Ranked variants of a minibinder against a Cyclobacterium ferritin/DPS protein

The target was a ferritin/DPS protein domain-containing protein from Cyclobacterium.

Target sequence: MRPTETYLEYTDLSVKINIKIFQQLLADELVLYAKTLGASSRVITNKDDSITFFHDKIRMIEKALYIINNQIRKLNFNSQGTLKNRLQNANLNEFDTKSSDSEYFIRNLLDDHQLIIESIRKYLKDDFIYLNSNDSLNLIAEVLQLHIEMTWLLRDLLIKINYS

Starting binder sequence: MTPEERARLREIRAKKKEILLKIIRARHNGAPDEVIARYIAEYKEVSKGDPNRSGKDDKYLYDA

Structure prediction before any mutation:
């Protein structure tokens, strides 16, 4: 199908909506990344597995950051954002600085992953026609799968802490 | 983790992502619930080879 004047206007709107969605995801991934780094030094288990667990989890979030940022750059080649601007619309909240309980950090991270998954579900429900390109839909599926897997890992860690 | 175990995990994750895309597209296209359920069952079967799988917590898959 060849572009028409109306199709070109639709394509521009699709690009804008994609950039907005991926910027929102990037904001939440950045907060999650910082929170996961903070949790890695505070969550205590009886095994060396906690060090490997958070290292692997941090690398999974870094992968999400990488693929989301690359998609934003493809869609808006001249896009330049400060860290403050990128965080502006994050849905995730930082940890309450008063807590030192390992269970608190794990449950808080679980809620964060659920919020990201719910955000992705809402984008797919509301904006599918704008996301239905192979690049965007593949990226969303990859990010979604990463969060599903990290949720499983966090639930297993929570079980270990409650039974040790 | 050995290079062979790492390669196997990558293959499992790739299969799971492909099934997740099928679910996403099928839901948008209004596929019957039994078609969605078959894709979810396929995802669960592939997940049996994934050491990170939680046994009973499938609700995030249904929300995809």
């Amino acid at each position: 199908m060849r572009p028409t004047e109306t199709y070109l206007e639709y394509t521009d709107l699709s690009v804008k909506i994609n950039i907005k969605i991926f910027q929102q995801l990037l904001a939440d991934e950045l907060v999650l990344y910082a929170k996961t780094l903070g949790a890695s030094s505070r969550v205590i288990t009886n095994k060396d597995d906690s060090i490997t667990f958070f290292h692997d989890k941090i690398r999974m979030i870094e992968k999400a950051l990488y693929i989301i940022n690359n998609q934003i750059r493809k869609l808006n080649f001249n896009s330049q954002g400060t860290l403050k601007n990128r965080l502006q619309n994050a849905n995730l909240n930082e940890f309450d600085t008063k807590s030192s309980d390992s269970e608190y950090f794990i449950r808080n991270l679980l809620d964060d992953h659920q919020l990201i998954i719910e955000s992705i579900r809402k984008y797919l429900k509301d904006d599918f026609i704008y996301l239905n390109s192979n690049d965007s839909l593949n990226l969303i599926a990859e990010v979604l799968q990463l969060h599903i897997e990290m949720t499983w890992l966090l639930r297993d860690l929570l079980i270990k802490i409650n039974y040790s | 983790m050995t290079p062979e175990e790492r390669a196997r995990l990558r293959e499992i994750r790739a299969k799971k992502k492909e099934i997740l895309l099928k679910i996403i597209r099928a839901r948008h296209n209004g596929a019957p619930d039994e078609v969605i359920a078959r894709y979810i069952a396929e995802y669960k079967e592939v997940s049996k080879g994934d050491p990170n799988r939680s046994g009973k917590d499938d609700k995030y898959l249904y929300d995809a």

All structures and binding effects described here were predicted by computation, and none was measured.

Step 1. The substitution D57L replaced a binder loop aspartate that formed a salt bridge with target R155. Predicted binding showed no real change from the starting design, which remained the running best. The leucine rested against target I148 and binder Y60 gained a backbone hydrogen bond with target R121, while binder K16 and R53 lost contact with target W152. These gains and losses may have roughly cancelled.

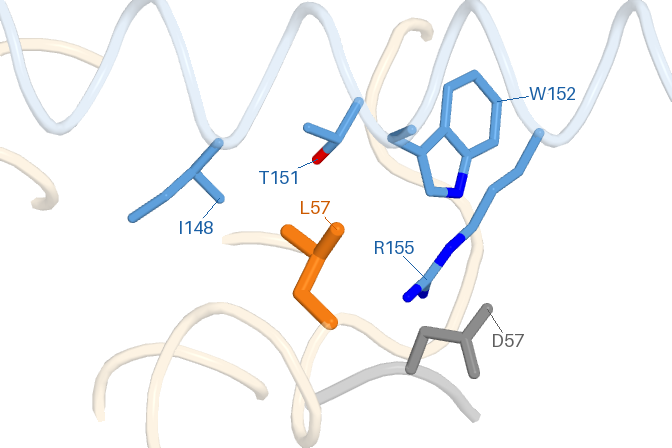
D57L beside target I148, T151, W152 and R155, with the old side chain gray, the new one orange and target residues blue, as in all close-ups. Only one of the repeated predictions is pictured each time, with dashes for its possible hydrogen bonds; only those that persist from model to model count as bonds in the text.

Step 2. D63E lengthened an acidic side chain in binder helix 3 that lay against target R121 and paired with its charge. Computed affinity was approximately maintained, and the running best stood. The glutamate only grazed R121, and binder Y60 left target I117. Binder D50 was also no longer close to the like charge of target E149, which may have offset those losses.

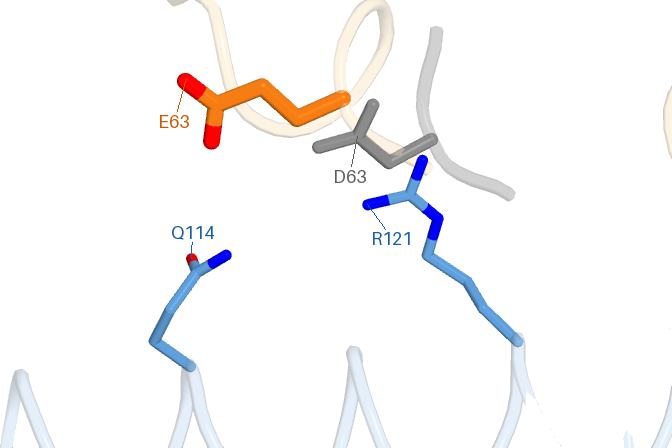
D63E with target Q114 and R121.

Step 3. K17F exchanged a lysine in binder helix 1 that contacted target A141 and E142, with a salt bridge to E142 and a backbone hydrogen bond with Q145. When it was applied, predicted binding went down sharply, and the substitution was discarded. The variant could not be placed reliably on the target, so no new contacts could be assigned. A rigid, uncharged ring was plausibly a poor replacement for a flexible cation beside a glutamate.

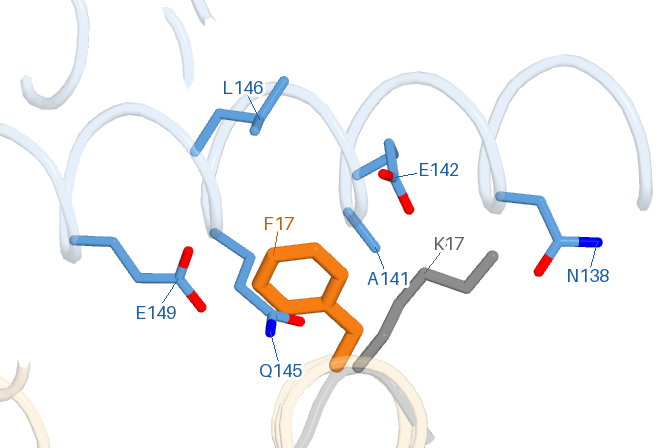
K17F, with the variant superimposed on the earlier design's pose, among target N138, A141, E142, Q145, L146 and E149.

Step 4. D57Y put a tyrosine in place of the binder aspartate paired with target R155. The variant was predicted to be about level with the running best and was not adopted. The tyrosine lay against R155, so contact between ring and arginine may have stood in for the salt bridge. Elsewhere, binder R27 approached the like charge of target R121, and binder L21 lost touch with target N138.

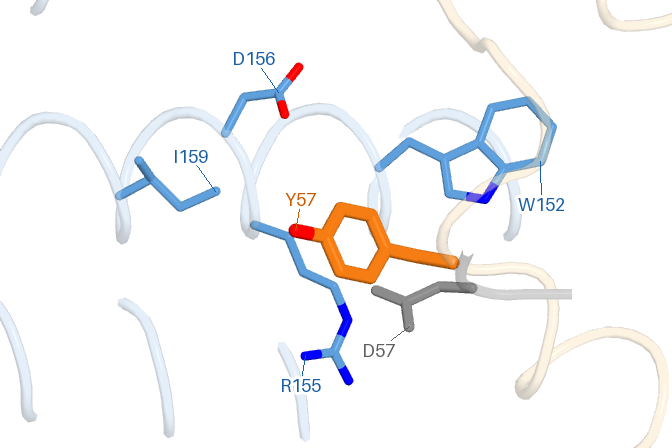
D57Y near target W152, R155, D156 and I159.

Step 5. D57Q swapped the same partner of target R155 for a neutral amide. Modelled affinity was essentially maintained, leaving the running best in place. The glutamine made only marginal contact with target W152. Since aliphatic, aromatic and polar replacements all fared alike, the salt bridge from binder position 57 probably contributed little on balance, as is common for ion pairs exposed to water.

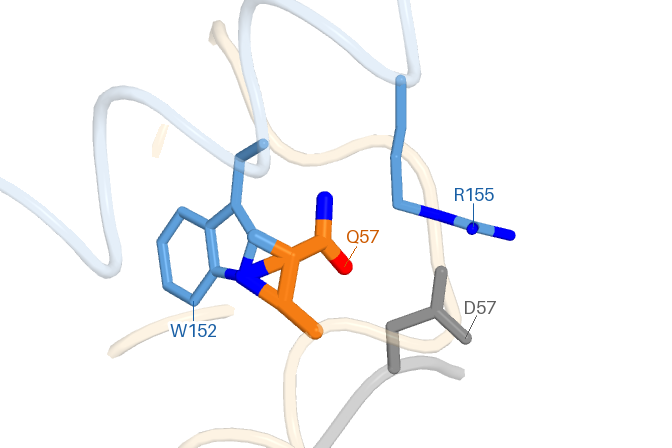
D57Q with target W152 and R155.

Step 6. L20Y enlarged a leucine in binder helix 1 that sat against target Q145. With this substitution, predicted binding went down, and the leucine was kept. The tyrosine reached target L144 and I148, and the binder shifted. Binder R13 gave up its bonds with target Q145 and E149 for contact with W152 and a salt bridge to D156, while binder K17 left target A141 and leaned on Q145. The ring apparently could not fit without disturbing its neighbors.

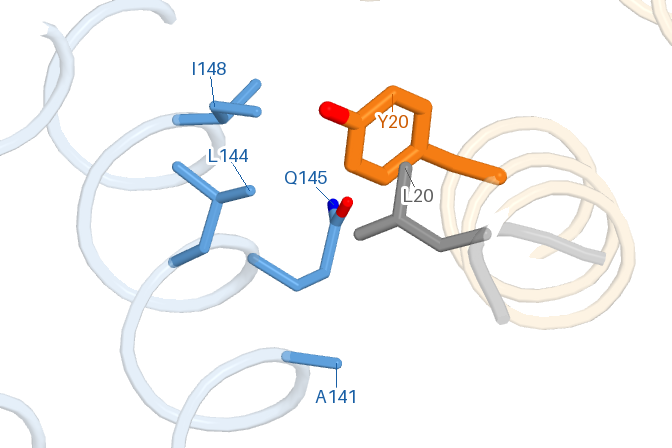
L20Y among target A141, L144, Q145 and I148.

Step 7. L20F replaced the same binder leucine, next to target Q145, with a ring lacking the hydroxyl. It was a predicted regression from the running best and was set aside. The phenylalanine contacted target L124 and L144, but binder K16 lost target W152, and binder K17 lost its backbone hydrogen bond with Q145. Both aromatic residues thus did worse than leucine, suggesting that the difficulty lay in the bulk or shape of the ring.

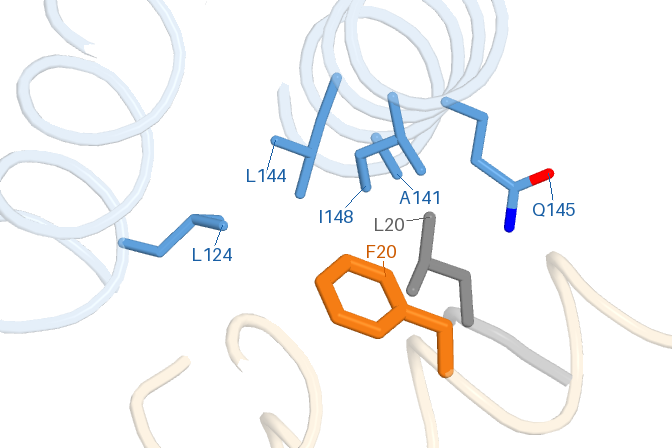
L20F among target L124, A141, L144, Q145 and I148.

Step 8. L21H altered a leucine in binder helix 1 that touched target L137, N138 and A141. Computed affinity decreased relative to the running best, which was retained. The histidine still met L137 and A141, and binder R25 gained a hydrogen bond to target N132, so the contacts explained little. Partly burying a polar ring against nonpolar side chains may have been the cost.

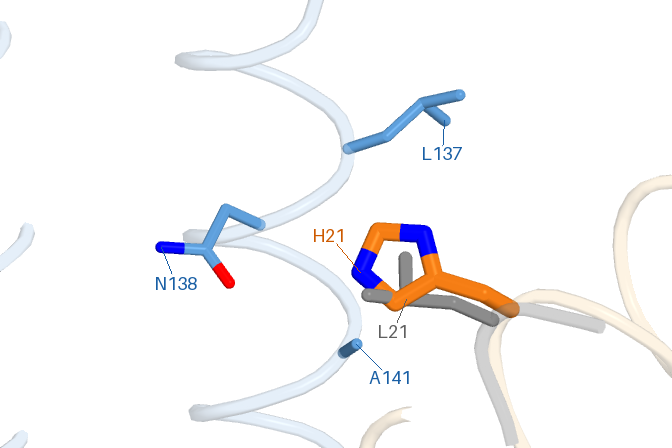
L21H facing target L137, N138 and A141.

Step 9. I24V removed a single carbon from an isoleucine in binder helix 1 that nestled against target L124 and F128. Once it was applied, predicted binding fell steeply, and the isoleucine stayed. No dependable model of the complex emerged. Valine may have been too short to fill this hydrophobic patch, although the size of the effect could not be traced to particular contacts.

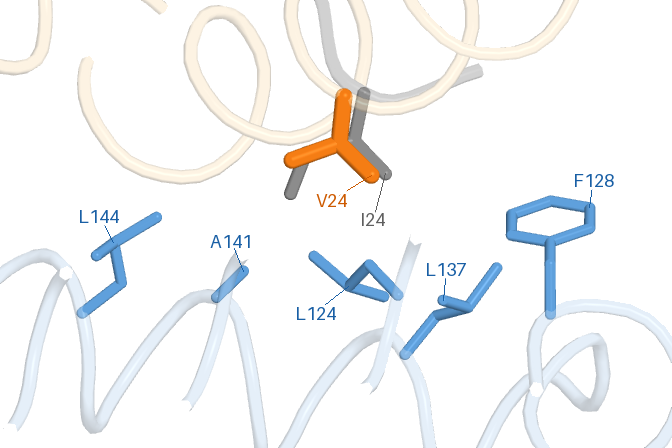
I24V with target L124, F128, L137, A141 and L144.

Step 10. L21A trimmed the binder leucine beside target L137, N138 and A141 to a methyl group. The prediction was no appreciable change from the running best, which was still the starting design. The alanine merely brushed those residues, binder I24 exchanged target F128 for A141, and binder R25 hydrogen-bonded to target N132. Taken with L21H, this suggested that the position tolerated lost bulk more readily than a polar ring.

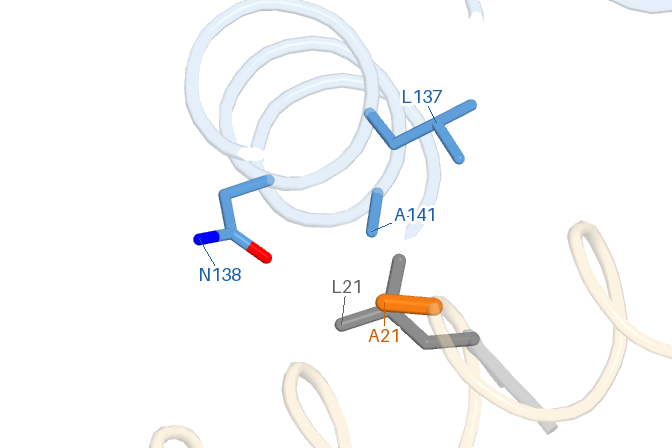
L21A facing target L137, N138 and A141.

Step 11. K16L replaced a lysine in binder helix 1 that formed a salt bridge with target E149 and lay against W152. Predicted affinity increased, and this variant became the running best. The leucine contacted target Q145 and W152. Binder Y43 now touched and hydrogen-bonded to Q145, and binder R25 bonded to target N134, although binder R13 and K17 lost their backbone hydrogen bonds with Q145. A nonpolar neighbor probably suited the tryptophan well enough to outweigh the lost ion pair.

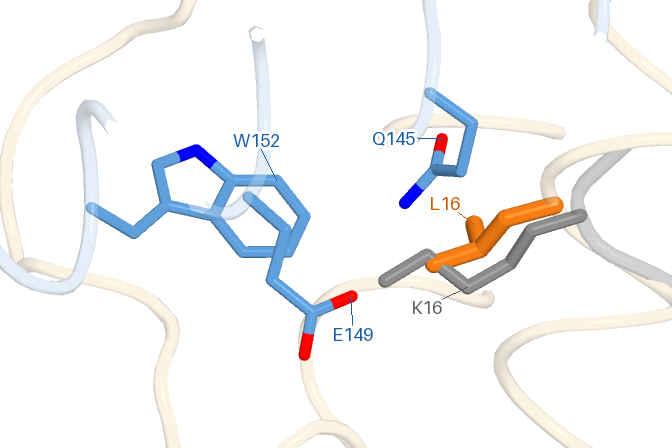
K16L beside target Q145, E149 and W152.

Step 12. K17S, made on the K16L background, shortened the binder lysine that stretched across target A141 and E142. With serine there, modelled binding went down, and the substitution was dropped. The serine scarcely reached target A141, E142 or Q145, and the binder moved, separating its S47 and N52 from target W152 and L153, respectively. As phenylalanine had also fared poorly, the site seemed to favor the combination of reach, flexibility and charge that lysine offered.

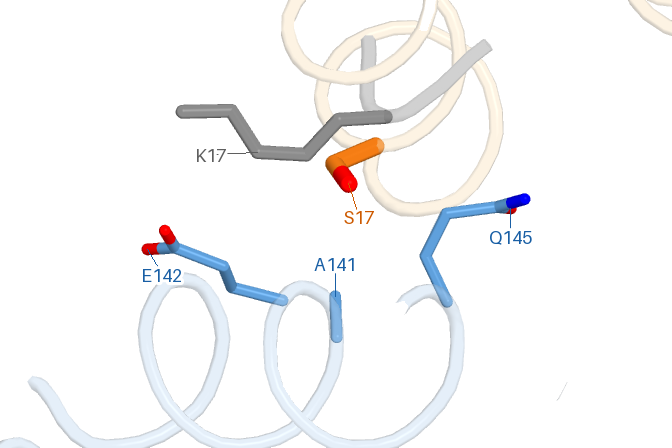
K17S with target A141, E142 and Q145.

Step 13. R13E reversed the charge of an arginine in binder helix 1 that lay against target E149 in a salt bridge. This was a computed regression from the running best and was not carried forward. The glutamate paired with target K63 but sat close to the negative E149, and binder L16 lost its contacts with target Q145 and W152. Repulsion and loosened packing likely outweighed the gains, even though binder R53 took over the pairing with E149.

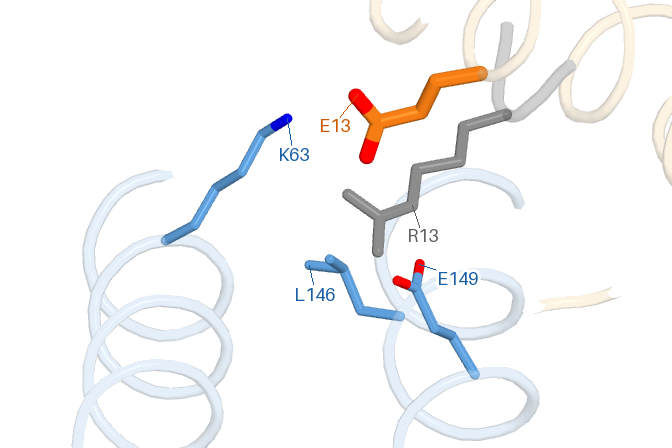
R13E near target K63, L146 and E149.

Step 14. D50H replaced a binder loop aspartate that touched target W152 and lay near the like-charged E149. Expected affinity increased, making K16L/D50H the running best. The histidine contacted both residues and hydrogen-bonded to E149, while binder N52 gained contact with W152 and a hydrogen bond to target D156. The benefit probably came from turning a repulsion into an attraction, consistent with the poor showing of an acid near E149 in the preceding step.

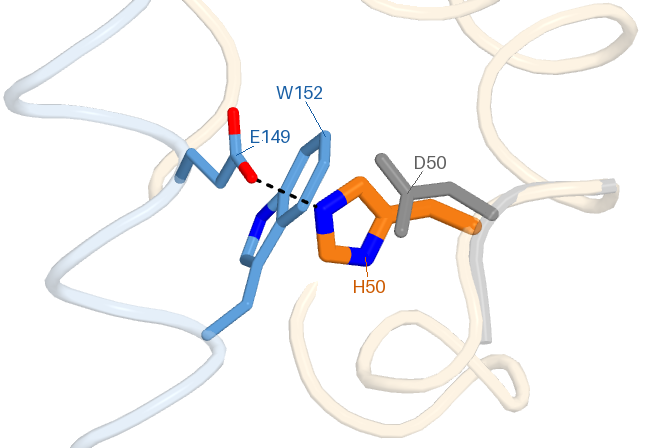
D50H beside target E149 and W152.

Step 15. Y43F removed the hydroxyl from a tyrosine in binder helix 2 that hydrogen-bonded to target Q145 and rested on W152. When it was applied, predicted binding stayed about flat, so the running best kept its tyrosine. The phenylalanine contacted target I148 and W152, amid several rearrangements elsewhere. Either the hydrogen bond was worth little, or new contacts made up for it.

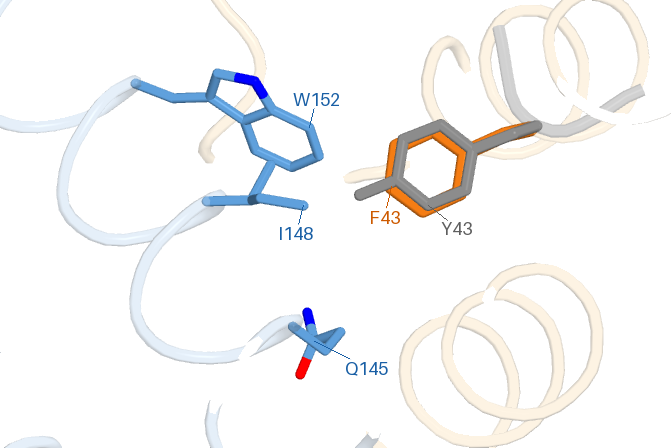
Y43F with target Q145, I148 and W152.

Step 16. A64L enlarged the binder's C-terminal alanine, which had no persistent contact with the target. The result was a large predicted improvement on the running best, and the substitution was adopted. The leucine reached target L144. In addition, binder R6 formed a salt bridge with target D56, binder K17 hydrogen-bonded to target N138, and binder H28 met target L124, while binder R13 and L21 lost some packing. The longer side chain probably extended the hydrophobic interface and helped anchor the end of the chain.

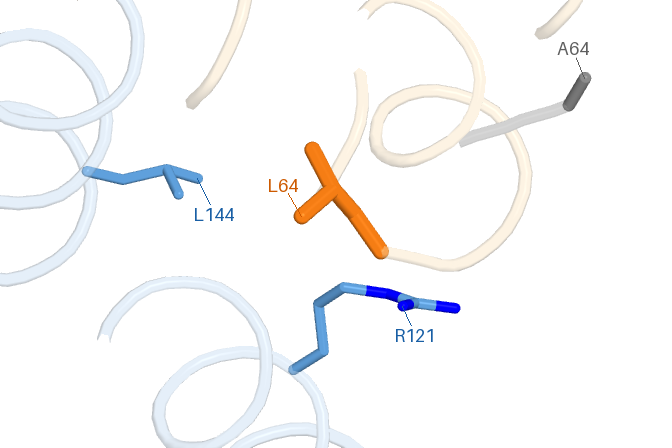
A64L near target R121 and L144, with the old binder superimposed on the new pose.

The best design overall was K16L/D50H/A64L. It was predicted to bind far better than the starting design, and its interface was modelled with confidence.

Final binder sequence: MTPEERARLREIRAKLKEILLKIIRARHNGAPDEVIARYIAEYKEVSKGHPNRSGKDDKYLYDL

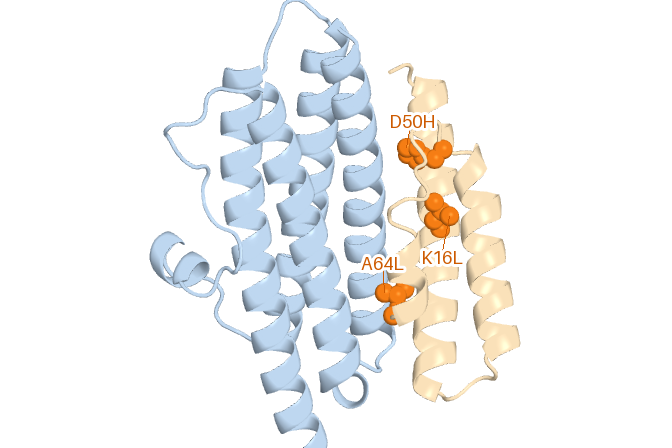
The whole final complex, with the target pale blue, the binder pale orange and the side chains that differ from the start as orange spheres.

Taken together, the predictions favored a binder that covered the target's nonpolar surface with aliphatic side chains of the appropriate size. Around target L124, F128, L144 and I148, this meant leucine at binder positions 20 and 64 and isoleucine at 24. Around target W152, they favored leucine over lysine at binder position 16, with either tyrosine or phenylalanine at 43. Beside the target's acidic E142 and E149, they favored long cations or a hydrogen-bonding partner, namely binder K17, R13 and H50.

The predictions disfavored acidic residues at binder positions 13 and 50, aromatic rings at 20, valine at 24, and phenylalanine or serine at 17. Binder position 21 accepted leucine or alanine but fared worse with histidine. By contrast, the salt bridges from binder positions 57 and 63 could be lost with little predicted effect, so these positions appeared to leave the most freedom.